# Fitting a nanobody to a putative sigma-54 modulation protein

How can a binder cover greasy side chains while satisfying the charged groups beside them? That is the problem posed by this putative sigma-54 modulation protein from Fibrobacterota, whose largely helical site mixes leucines with acidic and basic residues. The binder is a nanobody with three binding loops, CDR1 to CDR3.

The target sequence is: MDVQISARHCTISDTLQDHLKEEVEALGKFYPNITSASIVLDRISDLSRHCEISLNVKGAVVVASADEENMGKAIDTALERAKVQLKKANEKQKAHQAEPVSNVTTPQ

The starting nanobody is: QVQLVESGGGLVQPRGSLRLSCAASGFTSKIFSMSWYRQAPGKEREMVSTIYIFVGDINYSDSVKGRFTISRDNAKNTVYLHMNSLKPEDTAVYYCNAKVIASSPWGQGTQVTVSS

This is the structural model for those sequences.
């Protein structure tokens, strides 16, 4: 997985960058075939931090973001949202492969 | 695998103080954050405080701001919750939680009871 991390209006340590790469790579446990990821960290104001995670999955992009009072919380919330979206996308993919569910009253 | 052990709970009078400890063991040092949660009888588990290891940020719920302080001893992989000005509504089981790459282990909890 190719992971790119960028910071806007702030700096981030090498240690944080390495950890974020590990966190995003671990999201592959919830959805197979994530090809690349982009993480944007942005200091919006003194009281607002933004984290956006974009994941390229085959044929689609999963985007999760958060605005929080500090960067730690913004990262945490965005990662959790990405995980939830990946789990939902994976369940839809499994249901699609198994068989479409019919809502009609069965004419049997 | 990460295991968390809470300690320091007990019975305390209103306006009293307690210090809770959460010791982490069995992990490979990839903890992103450590948190205290609490659950009162019949209520949902709620966040109390979180410390983010790699960024150094700290969050508190509004109900504990100014009364509780979270701190960390890096050398011992231990997080503390210093609770001051305790109120009967702080009565709950306090749980430690860690976020460790793709997992979120929990401790078994420690009871805090603030007498009326």
């Amino acid at each position: 997985m190719d992971v790119q991390i960028s910071a806007r209006h702030c700096t981030i340590s090498d240690t944080l960058q390495d950890h974020l790469k590990e966190e995003v790579e671990a999201l592959g446990k919830f959805y197979p075939n994530i090809t690349s990821a982009s993480i944007v960290l942005d200091r919006i104001s003194d009281l607002s931090r933004h984290c956006e995670i974009s994941l390229n999955v085959k044929g689609a992009v999963v985007v999760a973001s958060a605005d929080e009072e500090n960067m730690g919380k913004a990262i945490d919330t965005a990662l959790e949202r990405a995980k939830v979206q990946l789990k939902k996308a994976n369940e839809k993919q499994k249901a699609h492969q198994a068989e479409p569910v019919s809502n009609v009253t069965t004419p049997q | 695998q990460v295991q968390l052990v809470e300690s320091g709970g007990g019975l305390v009078q209103p306006r009293g103080s307690l210090r809770l400890s959460c010791a982490a063991s069995g992990f490979t040092s990839k903890i992103f954050s450590m948190s205290w949660y609490r659950q009162a009888p019949g209520k949902e588990r709620e966040m109390v405080s979180t410390i983010y290891i790699f960024v150094g940020d700290i969050n508190y719920s509004d109900s504990v701001k100014g009364r509780f302080t979270i701190s960390r001893d890096n050398a011992k992989n231990t997080v503390y919750l210093h609770m001051n000005s305790l109120k009967p509504e702080d009565t709950a089981v306090y749980y430690c939680n860690a976020k460790v790459i793709a997992s979120s282990p929990w401790g078994q909890g420690t009871q805090v009871t603030v007498s009326s």

All structures and binding outcomes here are computed, not measured. Residues are numbered sequentially along each chain, without an antibody numbering scheme. Every change is in the binder, and each variant is compared with the parent sequence, the best design up to that point.

1. How would Lys30His in CDR1 and Tyr52Thr in CDR2 change engagement with the target? They are predicted to weaken it greatly. In the parent, Lys30 forms a salt bridge with the target's Glu22, and Tyr52 lies against the target's Gly72, Lys73 and Asp76. The variant cannot be placed reliably. Histidine is mostly uncharged and threonine covers little surface, so either could be responsible. Neither is kept.

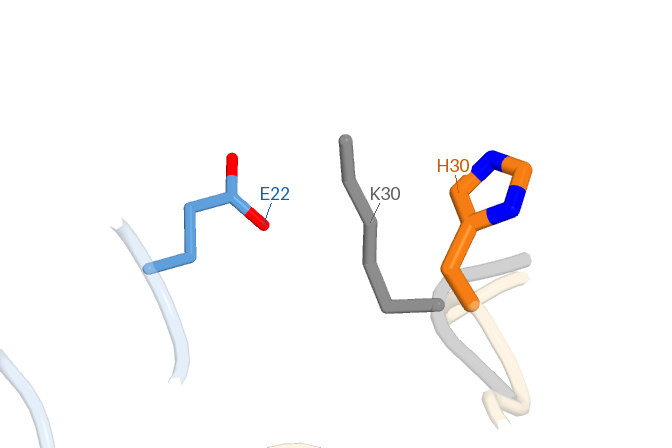
Lys30His near the target's Glu22, with the variant laid onto the parent's pose; in close-ups, old side chains are gray, new ones orange and target residues blue. Each close-up shows one of several predicted models, with close polar atoms joined by dashes; the discussion ignores those that don't recur across predictions.

2. How is the favourability of binding affected by Phe32Asn in CDR1? It is predicted to go up. Phenylalanine rests on the target's His19, Ile75 and Asp76, whereas asparagine hydrogen-bonds to His19 and Glu23. The binder's Ser33 gains a hydrogen bond to target Asp76, and its Ile101 leaves target Glu22 and reaches Leu27 and Leu79, although its Lys99 loses a salt bridge to Asp76. A small amide seems to suit these polar surroundings and let neighbouring residues settle. Asn32 joins the parent sequence.

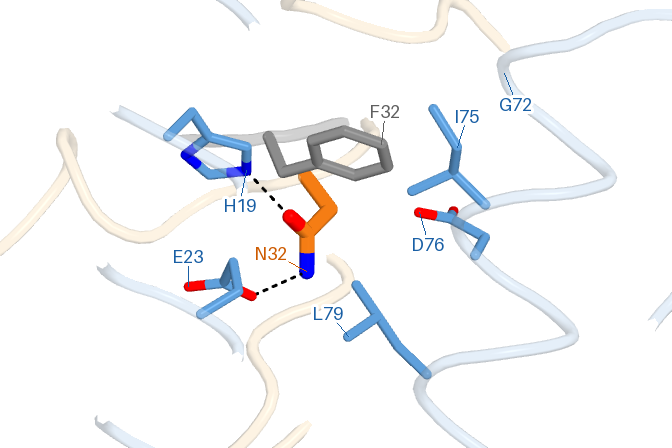
Phe32Asn with the target's His19, Glu23, Ile75 and Asp76.

3. Might the Ile101Leu variant, altered in CDR3, be expected to bind more poorly? No, it should bind better. Leucine retains isoleucine's contacts with the target's Leu27, Leu79 and Lys83, including a backbone hydrogen bond to Lys83, and adds target Ala26 and Phe30. Branching one carbon farther from the backbone probably fits this hydrophobic patch better. Leu101 is carried forward.

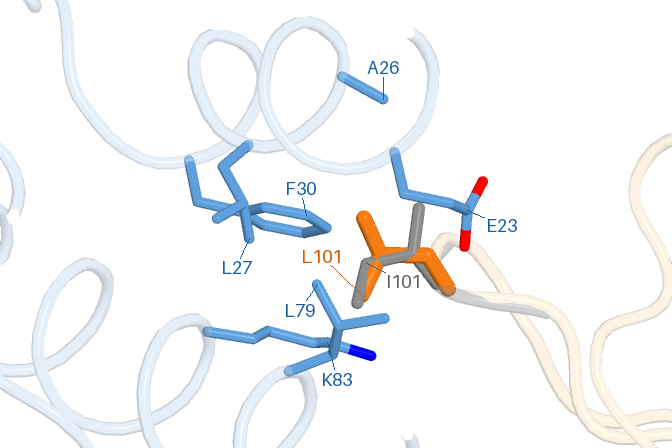
Ile101Leu among the target's Ala26, Leu27, Phe30, Leu79 and Lys83.

4. Does the variant with Asn32Phe in CDR1 and Lys99Arg in CDR3 lose affinity? No, predicted affinity is about the same. Lys99 only grazes the target's Asp76 and Glu80, while arginine forms salt bridges with both and lies against Glu23 and Leu79. Phe32 returns to its earlier contacts, but the hydrogen bonds from binder positions 32 and 33 disappear. Arginine may be offsetting that loss, though it is never tested alone. The parent stays.

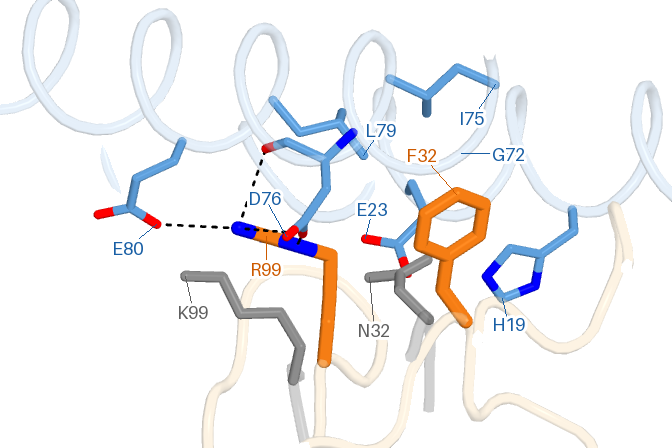
Asn32Phe and Lys99Arg with the target's His19, Glu23, Asp76 and Glu80.

5. What is the expected binding outcome of Val55Trp in CDR2? Probably much diminished binding. Valine touches the target's Leu16 and Gly72, and tryptophan adds Ile12, Met71 and Ile75. However, the binder's Phe54 loses target Thr15, and its Asp57 loses a hydrogen bond to the backbone of target Met71. The large ring seems to win its contacts by displacing the rest of the loop. Val55 remains.

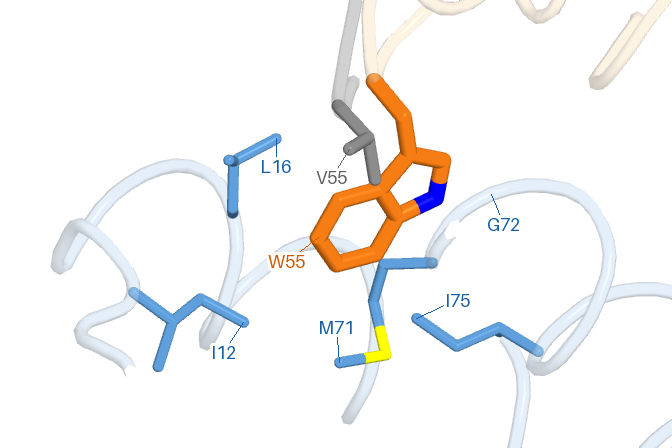
Val55Trp beside the target's Ile12, Leu16, Met71, Gly72 and Ile75.

6. How would Leu101Ala in CDR3 change engagement? It should weaken it sharply. Alanine merely brushes the target's Glu23 and Ala26, giving up leucine's contacts with Leu27, Phe30, Leu79 and Lys83, along with the backbone hydrogen bond. A methyl group appears too short to anchor the loop, and the change is dropped.

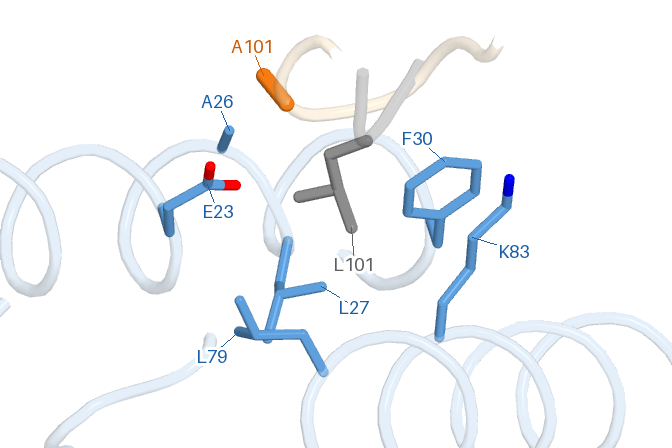
Leu101Ala with the target's Glu23, Ala26, Leu27, Phe30 and Leu79.

7. How does Ser29Lys in CDR1 affect the favourability of binding? In the prediction it is essentially unaffected. Serine and lysine both make only glancing contact with the target's His19. A positive charge might seem useful near an acidic surface, but this one finds no partner. The parent keeps Ser29.

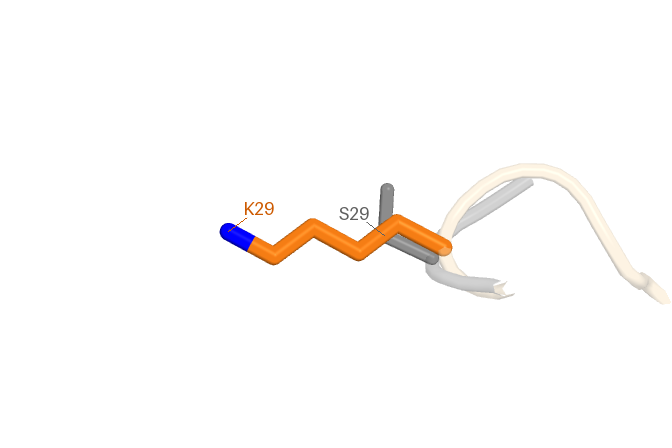
Ser29Lys, with no target residue close enough to be drawn.

8. Might the CDR3 variant Leu101Asp be expected to bind more poorly? Yes, far poorer binding is expected. Leucine's place on the target's hydrophobic patch gives way to a complex with no dependable arrangement. Burying a carboxylate among leucines, close to target Glu23, would probably cost more than nearby Lys83 could repay. Leu101 stays.

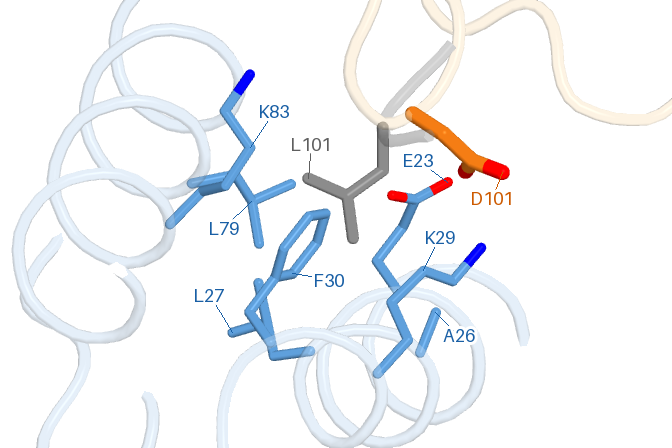
Leu101Asp with the target's Glu23, Leu27, Phe30, Leu79 and Lys83.

9. Does Leu101Gln, at the same position, cost affinity? Yes, a great deal of predicted affinity is lost. Like alanine, glutamine only skims the target's Glu23 and Ala26, and the binder's Ser33 also loses its bond to target Asp76. Glutamine is neutral and long enough, so the substitutions here together suggest that the patch needs both reach and a nonpolar surface. Leucine is retained.

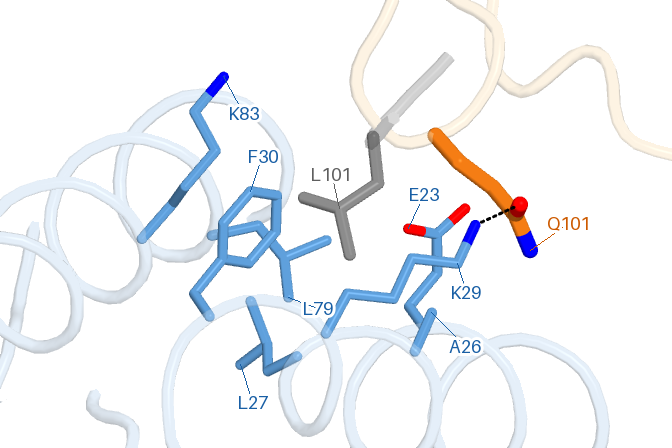
Leu101Gln with the target's Glu23, Ala26, Leu27, Phe30 and Leu79.

10. What is the expected outcome of Ser29Asp with Ser33Arg, both in CDR1? Binding is probably far weaker. Asp29 lacks even serine's slight touch on target His19, while Arg33 replaces the hydrogen bond to target Asp76 with a salt bridge. Meanwhile, the binder's Asn32, Val55 and Leu101 lose contacts with target Glu23, Gly72 and Ala26, respectively. Arginine may crowd the interface, but the added negative charge could also contribute. Both changes are discarded.

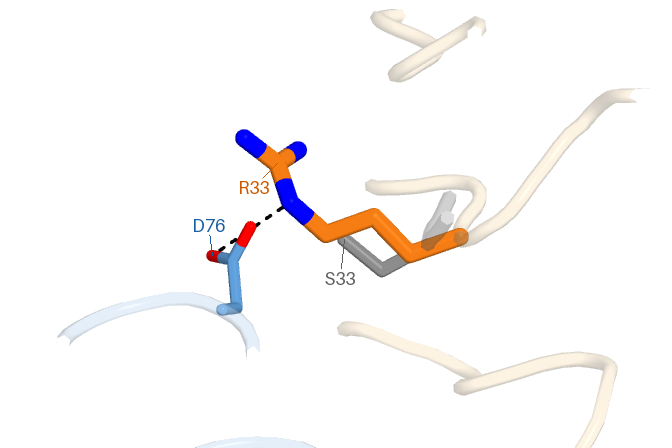
Ser33Arg beside the target's Asp76.

11. How would Ser33Ile in CDR1 and Phe54Ile in CDR2 change engagement? They are predicted to weaken it severely. Ile33 presses on target Asp76 but cannot hydrogen-bond to it. Ile54 keeps the ring's contacts with target Thr15 and His19 and adds Leu16. Elsewhere, the binder's Tyr52 loses target Asp76, and its Leu101 loses Ala26 and Leu27. The missing hydroxyl is a plausible cause, though the two changes cannot be separated. The parent stands.

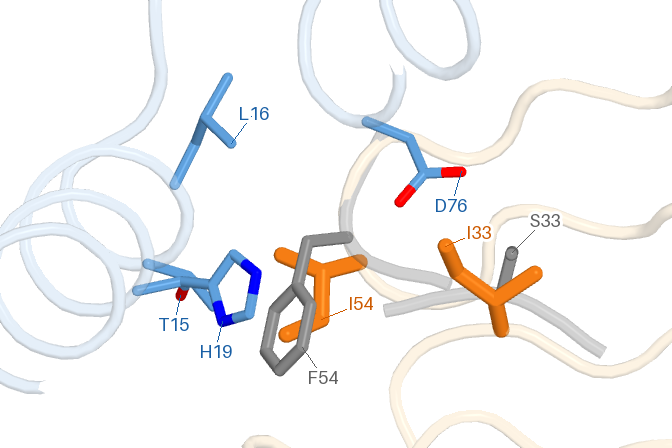
Ser33Ile and Phe54Ile with the target's Thr15, Leu16, His19 and Asp76.

12. How is the favourability of binding affected by Ser33Val alone? The computed favourability falls steeply. Valine scarcely reaches serine's partner, target Asp76, and the binder's Leu101 slips off target Ala26, Leu27 and Phe30. Every variant with a larger residue at position 33 fares badly, and this one isolates the position, suggesting a need for a small hydrogen-bond donor. Ser33 remains.

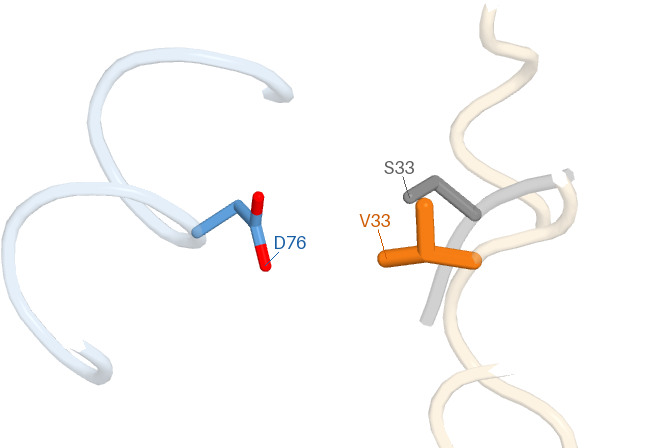
Ser33Val beside the target's Asp76.

13. Might Asn59Tyr in CDR2 be expected to give poorer binding? Yes, binding should be poorer, though the drop is moderate. Asparagine hydrogen-bonds to Glu69 and Asn70 in a target loop, while tyrosine makes only faint contact with Glu69. Its hydroxyl, at the end of a rigid ring, is probably misplaced for those partners. Asn59 is kept.

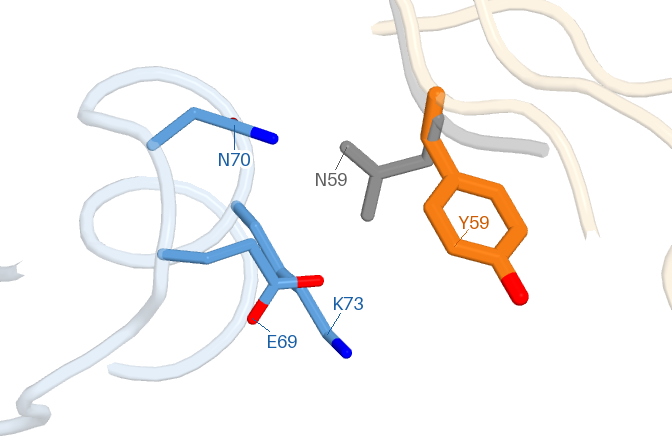
Asn59Tyr near the target's Glu69, Asn70 and Lys73.

14. Does the CDR1 variant Ile31Met lose affinity? Yes, the predicted loss is large. Both side chains hardly touch the target's His19, so direct contacts do not explain it. The binder's Asn32 and Ser33 do lose their hydrogen bonds to target Glu23 and Asp76, which suggests that isoleucine helps hold the loop in shape. Ile31 stays.

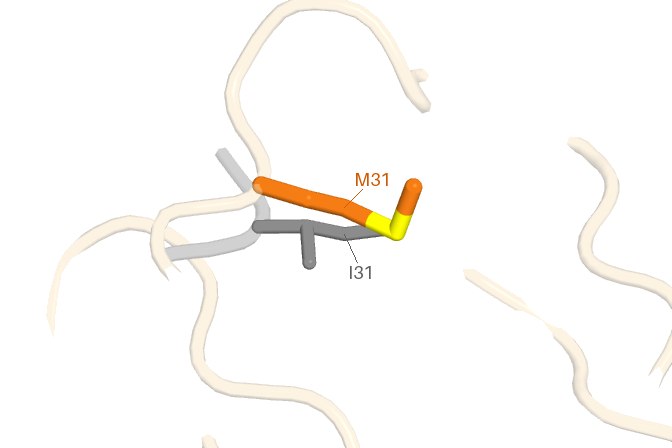
Ile31Met, with no target residue near enough to be shown.

15. What is the expected outcome of Tyr52Glu with Asn59Ser, both in CDR2? Probably greatly diminished binding. The parent's ring covers target Gly72, Lys73 and Asp76, and its Asn59 bonds to target Glu69 and Asn70, but no convincing complex emerges for the variant. Glutamate may be repelled by Asp76, and serine may fall short of its partners. Both variants lacking Tyr52 fare badly, although each carries a second change. The parent is unchanged.

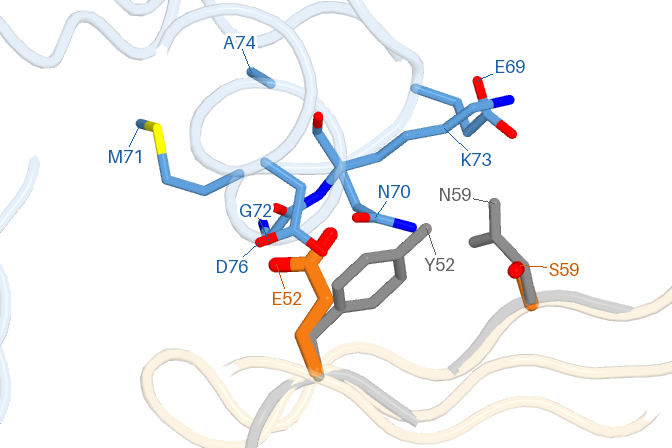
Tyr52Glu and Asn59Ser, laid onto the parent's pose, with the target's Glu69, Asn70, Gly72, Lys73 and Asp76.

16. How would Lys30Arg in CDR1 and Phe54Tyr in CDR2 change engagement? They are predicted to strengthen it. In this parent, Lys30 has no consistent partner, whereas arginine forms a salt bridge with target Glu23. Tyr54 preserves the ring's contacts with target Thr15 and His19. The variant improves even though the binder's Leu101 loses target Ala26 and Phe30. The salt bridge is an appealing explanation, but neither change is tested alone. Both enter the parent sequence.

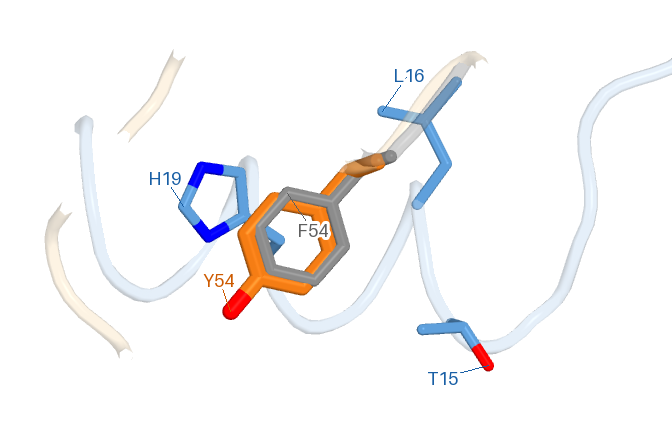
Phe54Tyr with the target's Thr15, Leu16 and His19.

17. How does Tyr54Gly in CDR2 affect the favourability of binding? It is predicted to go down sharply. Glycine gives up the target's Thr15 and His19 for a marginal contact with Leu16, and the binder's Arg30 loses its salt bridge to target Glu23. Removing the ring probably both uncovers the helix and loosens the loop. Tyr54 is retained.

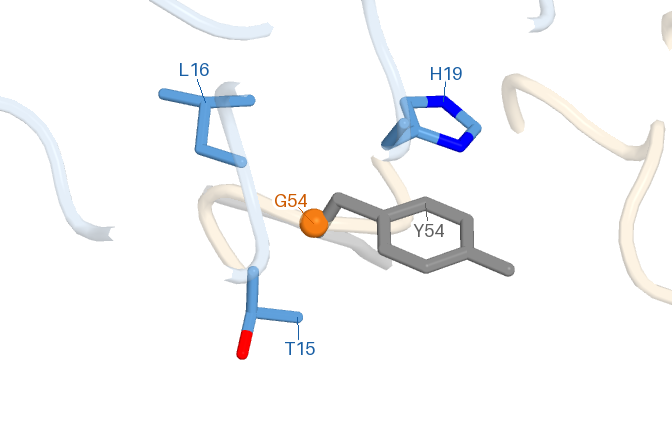
Tyr54Gly with the target's Thr15, Leu16 and His19.

The best design overall is variant 16, which carries Lys30Arg, Phe32Asn, Phe54Tyr and Ile101Leu. It is predicted to bind far better than the starting nanobody, with a confidently modelled interface.

Its sequence is: QVQLVESGGGLVQPRGSLRLSCAASGFTSRINSMSWYRQAPGKEREMVSTIYIYVGDINYSDSVKGRFTISRDNAKNTVYLHMNSLKPEDTAVYYCNAKVLASSPWGQGTQVTVSS

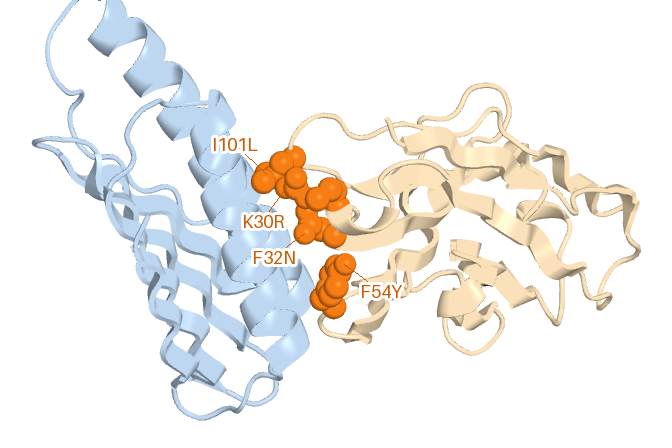
The final complex, with the target pale blue, the binder pale orange and side chains that differ from the start as orange spheres.

What does this target want from a binder? In CDR3, the predictions favor leucine at position 101, against the target's Leu27, Leu79 and Lys83. In CDR1, they favor small polar side chains: Asn32 for target His19 and Glu23, and Ser33 for target Asp76. Ile31 seems to support these, and Arg30 offers a positive charge to target Glu23.

In CDR2, the favored design has aromatic rings at position 52, over target Gly72 to Asp76, and at position 54, against target Thr15 and His19. A compact Val55 meets target Leu16. Asp57 hydrogen-bonds to the backbone of target Met71 and Gly72, and Asn59 bonds to target Glu69 and Asn70.

The predictions argue against tiny or polar residues at binder position 101, larger ones at 33, bulky rings at 55 or 59, and glycine at 54. They favor an added contact or salt bridge mainly when the surrounding hydrogen bonds and the core of the hydrophobic packing survive.